# A nanobody against a NIPSNAP domain

A glutamate in a loop of the target sits at the centre of this site, where the starting nanobody reaches it with each of its three binding loops, CDR1, CDR2 and CDR3. Around it lie a strand, a group of aromatic side chains and a helix with an acidic face. The target is a NIPSNAP domain-containing protein from a Deltaproteobacteria bacterium.

Target sequence: MIYFVHEFDRRLEVSDVQMIEIYRALAEGWEKAWPSNRLLGFFSRRYGLGPDPQYMAIWEMPNFAAFDEWRGQWDRVKDFMQKPEDDFHNAVVHERGRVVEKLFP

Starting nanobody: QVQLVESGGGLVQPGRSLRLSCAASGYDLGYVFSAWYRQAPGKQRELVASIHFSGNKAYADSVKGRFTISRDNGKNTVYLQMNSLKPEDTAVYYCNVGNKEYWGQGTQVTVSS

The two are predicted to dock like this:
Amino acid sequence: MIYFVHEFDRRLEVSDVQMIEIYRALAEGWEKAWPSNRLLGFFSRRYGLGPDPQYMAIWEMPNFAAFDEWRGQWDRVKDFMQKPEDDFHNAVVHERGRVVEKLFP
Amino acid sequence: QVQLVESGGGLVQPGRSLRLSCAASGYDLGYVFSAWYRQAPGKQRELVASIHFSGNKAYADSVKGRFTISRDNGKNTVYLQMNSLKPEDTAVYYCNVGNKEYWGQGTQVTVSS
Repeated sequence: MIYFVHEFDRRLEVSDVQMIEIYRALAEGWEKAWPSNRLLGFFSRRYGLGPDPQYMAIWEMPNFAAFDEWRGQWDRVKDFMQKPEDDFHNAVVHERGRVVEKLFP
Repeated sequence: QVQLVESGGGLVQPGRSLRLSCAASGYDLGYVFSAWYRQAPGKQRELVASIHFSGNKAYADSVKGRFTISRDNGKNTVYLQMNSLKPEDTAVYYCNVGNKEYWGQGTQVTVSS
């Protein structure tokens, strides 16, 4: 299992409720399109000062090949993903991503 | 630190092609939006093309059918292929990563006879 950590801030004109709804729609579309990839959680920094970005999503997937498929098959999914992707693009700034492995005792 | 190095600009005749490159270091382009913006003298900076890590691409109406954005994840580089160039395409072209998170220094494209 590998994990994709997706972080971003919302634009000032986008409310917290709107950001949650936008990411929910995006995540539902991605899980439908790639059933092996799963949103483990969508988190927001609350209650004080901290580093940007404010929002963090953690995705679980079988291996890096699954991530490459996610990145390489837009034509297959564009008819239903176009709107969620565009809404996300228009709502966020300071987008960051990384792929990590879970290290355990 | 994150660095974006643009290249491929220059002076060309109308109808010719150029390919702009934006090579990133310290940051992986394959996880975020990447975009090309341009700014002509006396005009505001405008979005030309964008690509999301998912492969979602978008283009300004003025460049559709002539320009193509692409990404090479192995080289951590985003490209703008500019075909059928017009004098109106003359501008400084900027690479942008992470939806305004990071900007390149810009590369000049001049289209004239």

All structures and changes in binding described here are computed, not measured. Residues are numbered sequentially along each chain, without an antibody numbering scheme. The central glutamate is target Glu95. Each step mutates the nanobody and compares the result with the parent, the best design up to that point.

## The loops around Glu95

The first step, N56G in CDR2, is predicted to be beneficial. Binder Asn56 lies against target Trp74 and Glu85 and hydrogen-bonds to Gln82 and Asp86, whereas glycine only grazes Trp74. However, the backbone of neighbouring binder Lys57 now bonds to target Gln82. Removing the side chain may let the loop settle closer to the helix. N56G is carried forward.

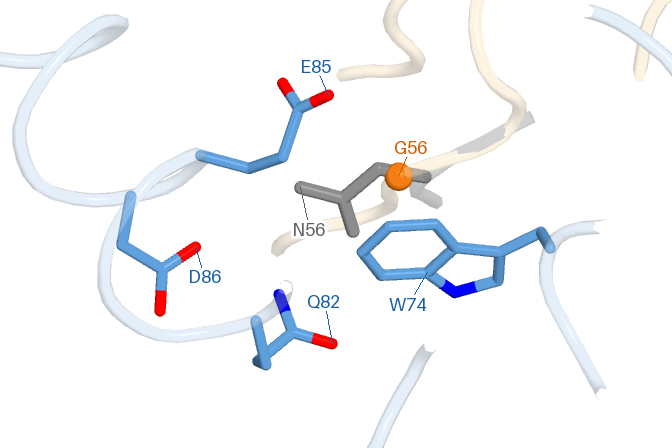
N56G near target Trp74, Gln82, Glu85 and Asp86, with the old side chain in gray, the new one in orange and target residues in blue. Here and below, any dashes link polar atoms that lie close in one sampled model; some don't hold up in repeat predictions, and the text doesn't count them.

With N99V in CDR3, predicted affinity decreases sharply. The side chain of binder Asn99 hydrogen-bonds to the backbone of target His89 and Val92, while its main chain pairs with His94. The variant cannot be placed on the target with confidence. Valine has no polar side-chain atoms, so it probably fails to anchor the loop as the amide does.

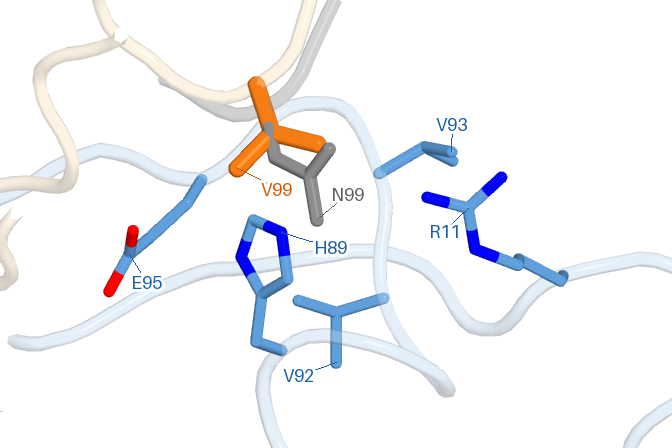
N99V beside target Arg11, His89, Val92, Val93 and Glu95.

G55P in CDR2 is far inferior by the score. Binder Gly55 only brushes target Arg71 and Trp74, yet the proline variant has no reliable modelled complex. Contacts hardly explain this, but proline may forbid a backbone conformation that the turn needs.

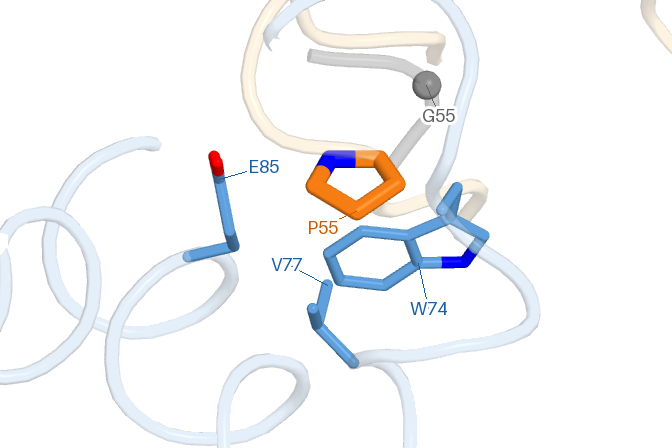
G55P laid onto the parent's pose, near target Trp74, Val77 and Glu85.

Back in CDR3, G98R is predicted to be strongly deleterious. Binder Gly98 forms main-chain hydrogen bonds with target His94 and Glu95, and with arginine the binding mode becomes uncertain. Such close backbone pairing plausibly leaves little room for a side chain.

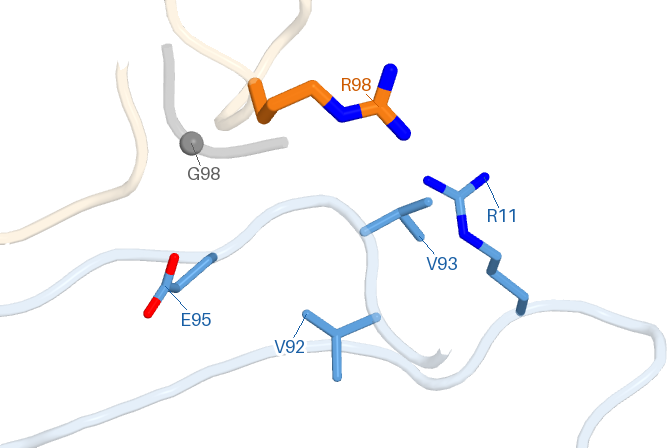
G98R near target Arg11, Val92, Val93 and Glu95.

Y31R in CDR1 brings a large decrease in predicted affinity. Binder Tyr31 rests among target Phe4, Phe67, Gly97 and Val99, a mostly nonpolar patch. Arginine yields no dependable pose, perhaps because a flexible, charged chain is a poor substitute for a ring there.

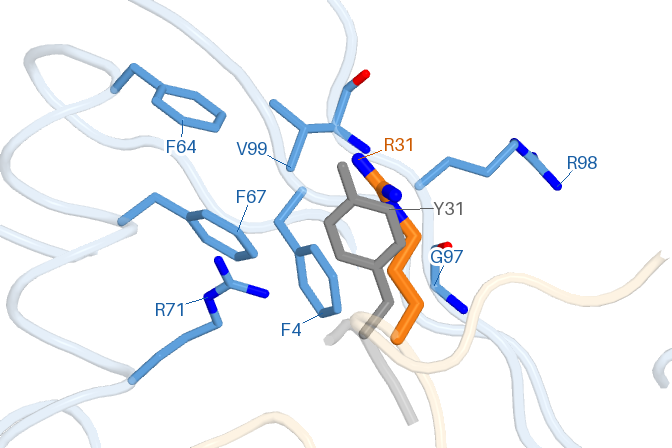
Y31R among target Phe4, Phe67, Gly97, Arg98 and Val99.

G98F scores far below the parent. Again the model finds no convincing complex to replace the one in which binder Gly98 pairs with target His94 and Glu95. Since phenylalanine is uncharged, charge alone seems unlikely to be the difficulty at this position.

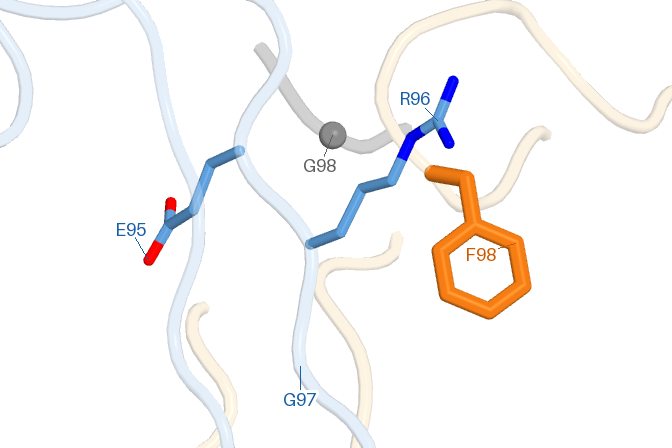
G98F beside target Glu95, Arg96 and Gly97.

## CDR2 and the acidic helix

Predicted affinity increases with H52Y. Binder His52 touches target Trp30, Glu85 and Phe88 and hydrogen-bonds to Glu85 and Glu95. Tyrosine instead lies along Glu85, Asp86 and His89 and bonds to Asp86, a carboxylate that its longer reach seems to suit. CDR1 adjusts too: binder Tyr27 moves its hydrogen bond from the backbone of target Glu95 to that of Gly97, and binder Phe33 stops packing against Phe88 and Glu95. The parent is now N56G/H52Y.

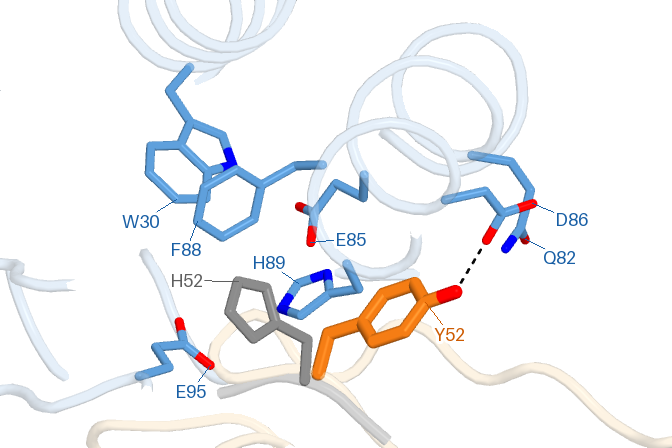
H52Y with target Trp30, Glu85, Asp86, Phe88, His89 and Glu95.

G56K is predicted to be highly deleterious. Where glycine scarcely meets target Trp74, lysine leans on it and forms a salt bridge with Asp86. Binder Arg71 also gains a bond to the backbone of the target's own Arg71. But binder Lys57 loses its bond to target Gln82, Tyr52 its packing against Asp86, and Asn99 a bond that the parent makes to Arg11. The salt bridge apparently comes at the expense of the surrounding fit.

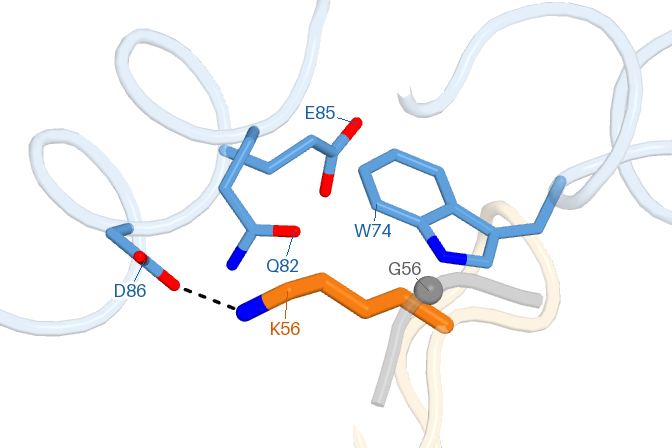
G56K near target Trp74, Gln82, Glu85 and Asp86.

G56I, too, is much inferior by the score. Isoleucine touches target Trp74, Met81, Gln82 and Glu85, binder Lys57 reaches Trp74, and the bond between the two Arg71 residues appears again. These added contacts do not explain the result. With glycine ahead of asparagine, lysine and isoleucine, position 56 may depend on the backbone freedom that glycine allows.

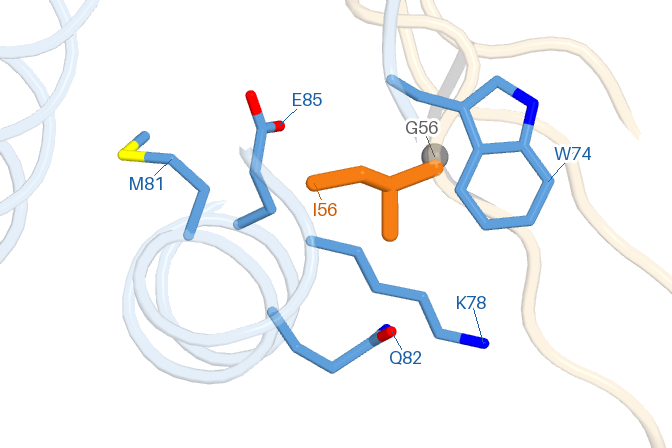
G56I against target Trp74, Lys78, Met81, Gln82 and Glu85.

## The strand edge and neighbouring contacts

G98K decreases predicted affinity. The pairing of binder Gly98 with target His94 and Glu95 disappears, and the lysine sits near the like charge of target Arg11. Binder Ser54 gains contact with target Trp70, but the two Arg71 side chains approach each other, and binder Tyr27 and Tyr31 lose their contacts with target Gly97 and, for Tyr31, Arg98. A side chain here seems to shift the whole nanobody.

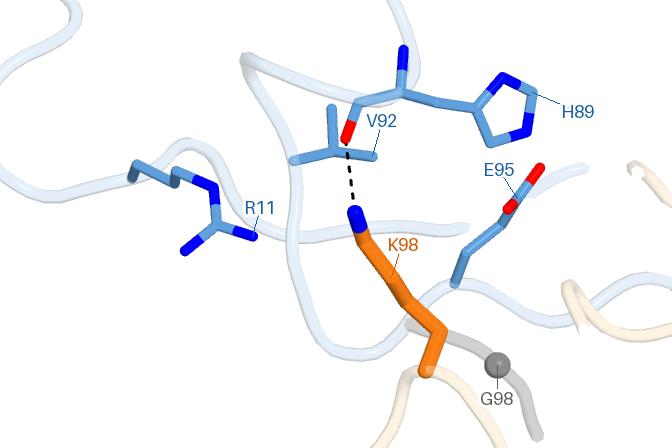
G98K near target Arg11, His89, Val92 and Glu95.

In CDR1, Y27P is predicted to be deleterious. Binder Tyr27 hydrogen-bonds to the backbone of target Gly97, while proline makes no lasting contact. Binder Gly30 also loses its bond to target Arg71, and Tyr31 leaves Gly97 and Arg98. Binder Arg71 and Asn73 pick up contacts with target Arg71, evidently without compensating. Either the missing hydroxyl or a reshaped loop could be responsible.

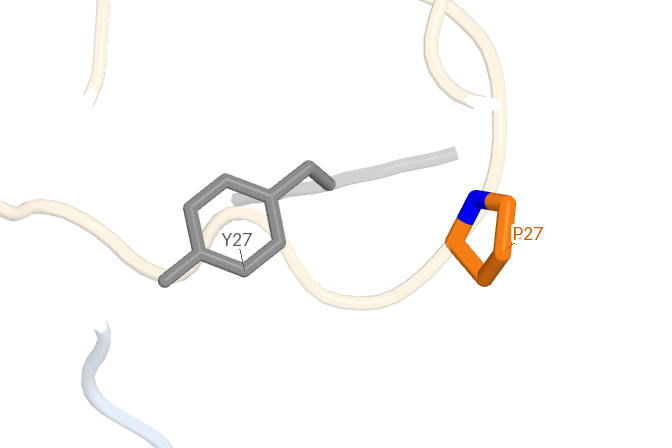
Y27P with the parent laid onto the new pose, and no target residue close enough to be drawn.

K57G in CDR2 is inferior to the parent by the score. Lysine and glycine make the same backbone bond to target Gln82, so the contacts offer no explanation. A third consecutive glycine might leave the loop too flexible.

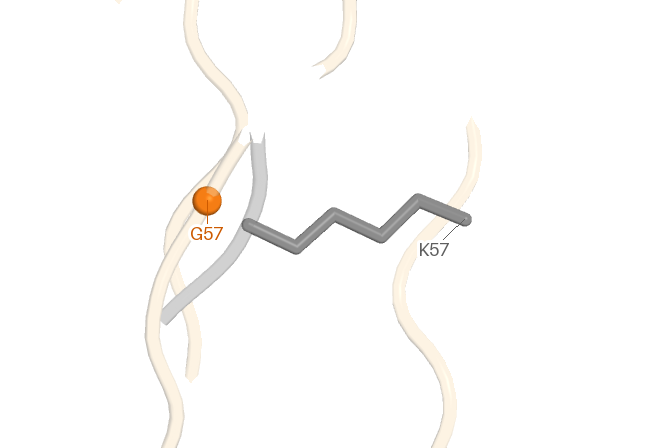
K57G, with no target residue close enough to be drawn.

For G98N, the predicted loss of affinity is large. Asparagine touches target Arg96 and bonds to the backbone of Gly97, but the main-chain pairing with His94 and Glu95 is gone. Binder Tyr27, Tyr31 and Val32 lose contacts with target Gly97, Arg98 and Glu95, respectively. Even a small polar side chain appears incompatible with the arrangement that glycine permits.

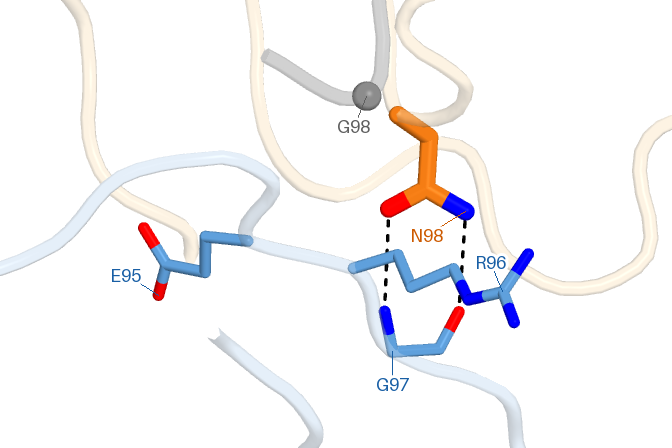
G98N with the parent laid onto the new pose, near target Glu95, Arg96 and Gly97.

E101Y in CDR3 is predicted to be deleterious. Binder Glu101 lies against target His94 and forms a salt bridge with Arg96. Tyrosine touches both and hydrogen-bonds to Arg96, but it is neutral, which suggests that the negative charge is what matters here.

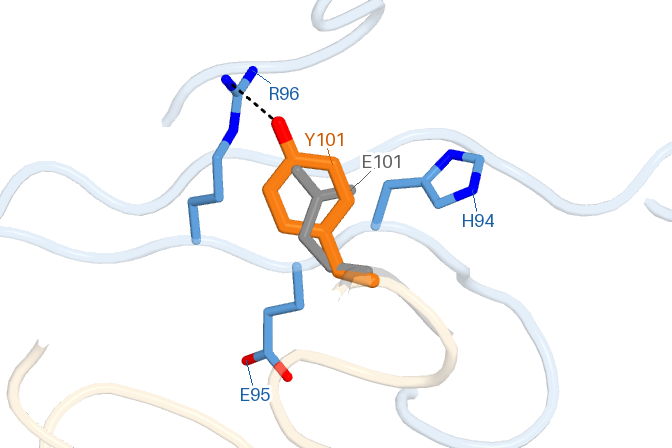
E101Y beside target His94, Glu95 and Arg96.

## Rings and hydroxyls in CDR1 and CDR2

Predicted affinity falls with Y52F. The ring still meets target Glu85 and His89, but both the packing and the hydrogen bond with Asp86 are lost. Because only the hydroxyl is removed, this step supports a role for that bond in the advantage of binder Tyr52.

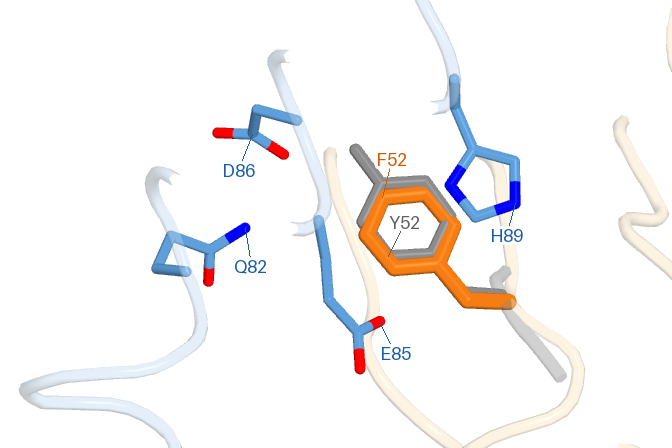
Y52F near target Gln82, Glu85, Asp86 and His89.

The same substitution in CDR1, Y31F, is inferior by the score. Both rings contact target Phe4, Phe67, Gly97, Arg98 and Val99. The model thus prefers tyrosine for a reason that the contacts do not reveal.

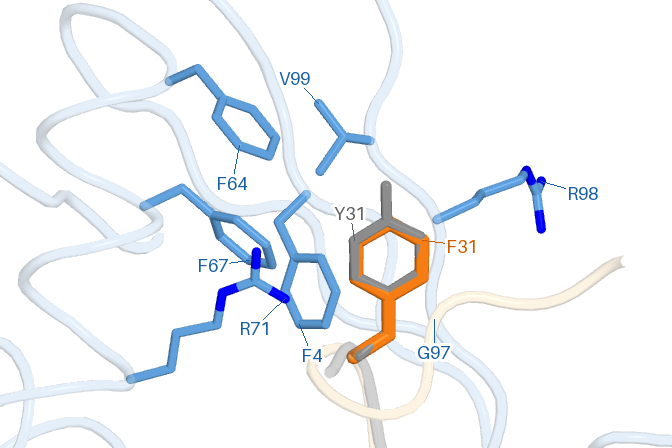
Y31F among target Phe4, Phe67, Gly97, Arg98 and Val99.

Y52V is predicted to be severely deleterious. Like phenylalanine, valine keeps contact with target Glu85 and His89 and loses Asp86. In addition, binder Lys57 no longer bonds to target Gln82. The greater penalty suggests that the ring helps seat CDR2, beyond positioning the hydroxyl.

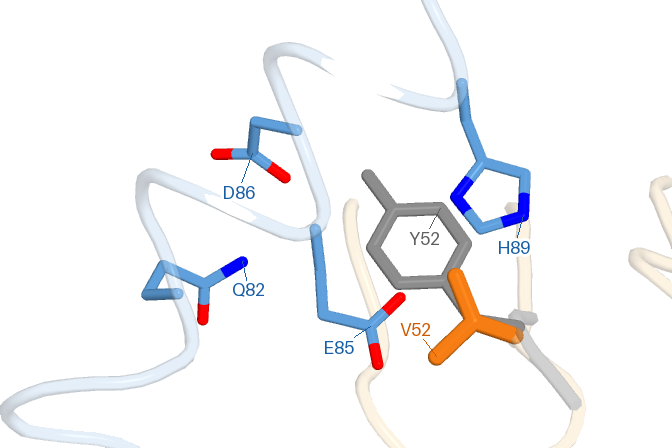
Y52V near target Gln82, Glu85, Asp86 and His89.

With F53Y, predicted affinity decreases. Binder Phe53 nestles among target Phe4, Trp30, Phe67, Trp70 and Arg71. Tyrosine keeps Phe4 and Trp70 and reaches His6, but leaves the others. Binder Ser54 moves against target Trp30 and Trp70, while Tyr27 loses its bond to Gly97 and Tyr52 its packing against Asp86. The hydroxyl probably fits poorly in this aromatic pocket and displaces the ring.

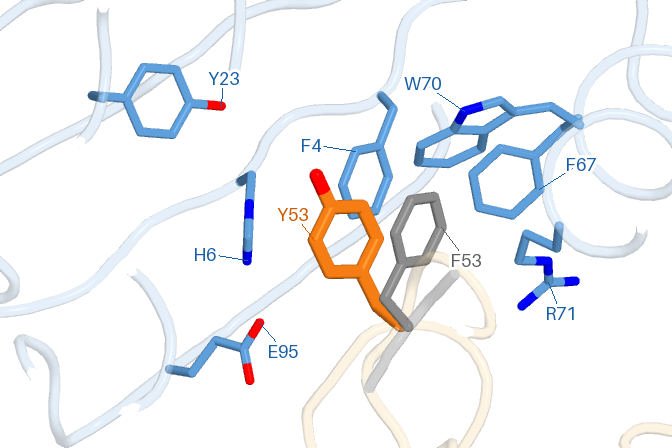
F53Y with target Phe4, His6, Phe67, Trp70 and Arg71.

S54T is superior to the parent by the score. Binder Ser54 hydrogen-bonds to target Glu85. Threonine keeps that bond and also fits against Trp30 and Glu85, so its extra methyl group probably fills spare space without disturbing the polar contact. The mutation is kept.

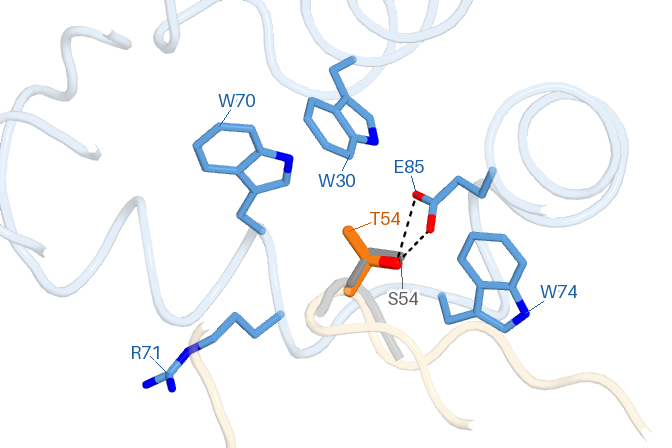
S54T near target Trp30, Trp70, Trp74 and Glu85.

## The whole interface

The best design is H52Y/S54T/N56G, with all its mutations in CDR2. It is far superior to the starting nanobody by the score, and its interface is predicted with confidence.

Final nanobody: QVQLVESGGGLVQPGRSLRLSCAASGYDLGYVFSAWYRQAPGKQRELVASIYFTGGKAYADSVKGRFTISRDNGKNTVYLQMNSLKPEDTAVYYCNVGNKEYWGQGTQVTVSS

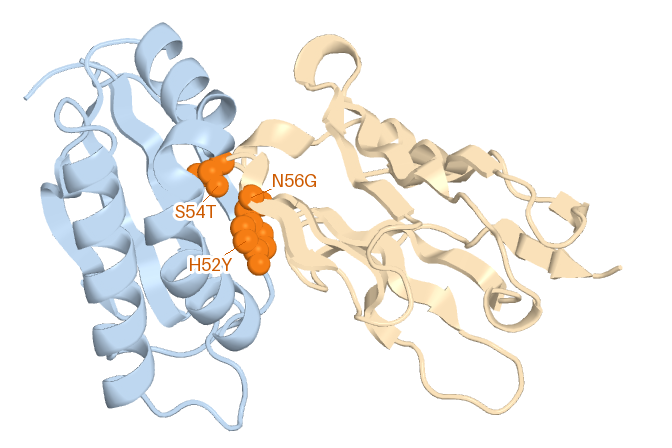
The final complex, with the target in pale blue, the binder in pale orange and the side chains that differ from the start as orange spheres.

Along the target's loop and strand, the predictions favor close backbone pairing. That means glycine at binder position 98 against target His94 and Glu95, asparagine at 99 to bond to the backbone of His89 and Val92, and glutamate at 101 opposite Arg96. In CDR1 they favor tyrosine at 27, bonding to target Gly97, and at 31, covering Phe67 and Val99.

In CDR2, the predictions favor a plain phenyl ring at 53 for the target's aromatic pocket, flanked by hydroxyls for the acidic helix: tyrosine at 52 for target Asp86 and threonine at 54 for Glu85. Glycines at 55 and 56, followed by lysine at 57, complete the preferred turn. They disfavor side chains at 56 or 98, proline at 27 or 55, arginine at 31, valine at 52 or 99, and a hydroxyl on the ring at 53. On this target, a new contact is not expected to help if it unsettles the backbone fit around it.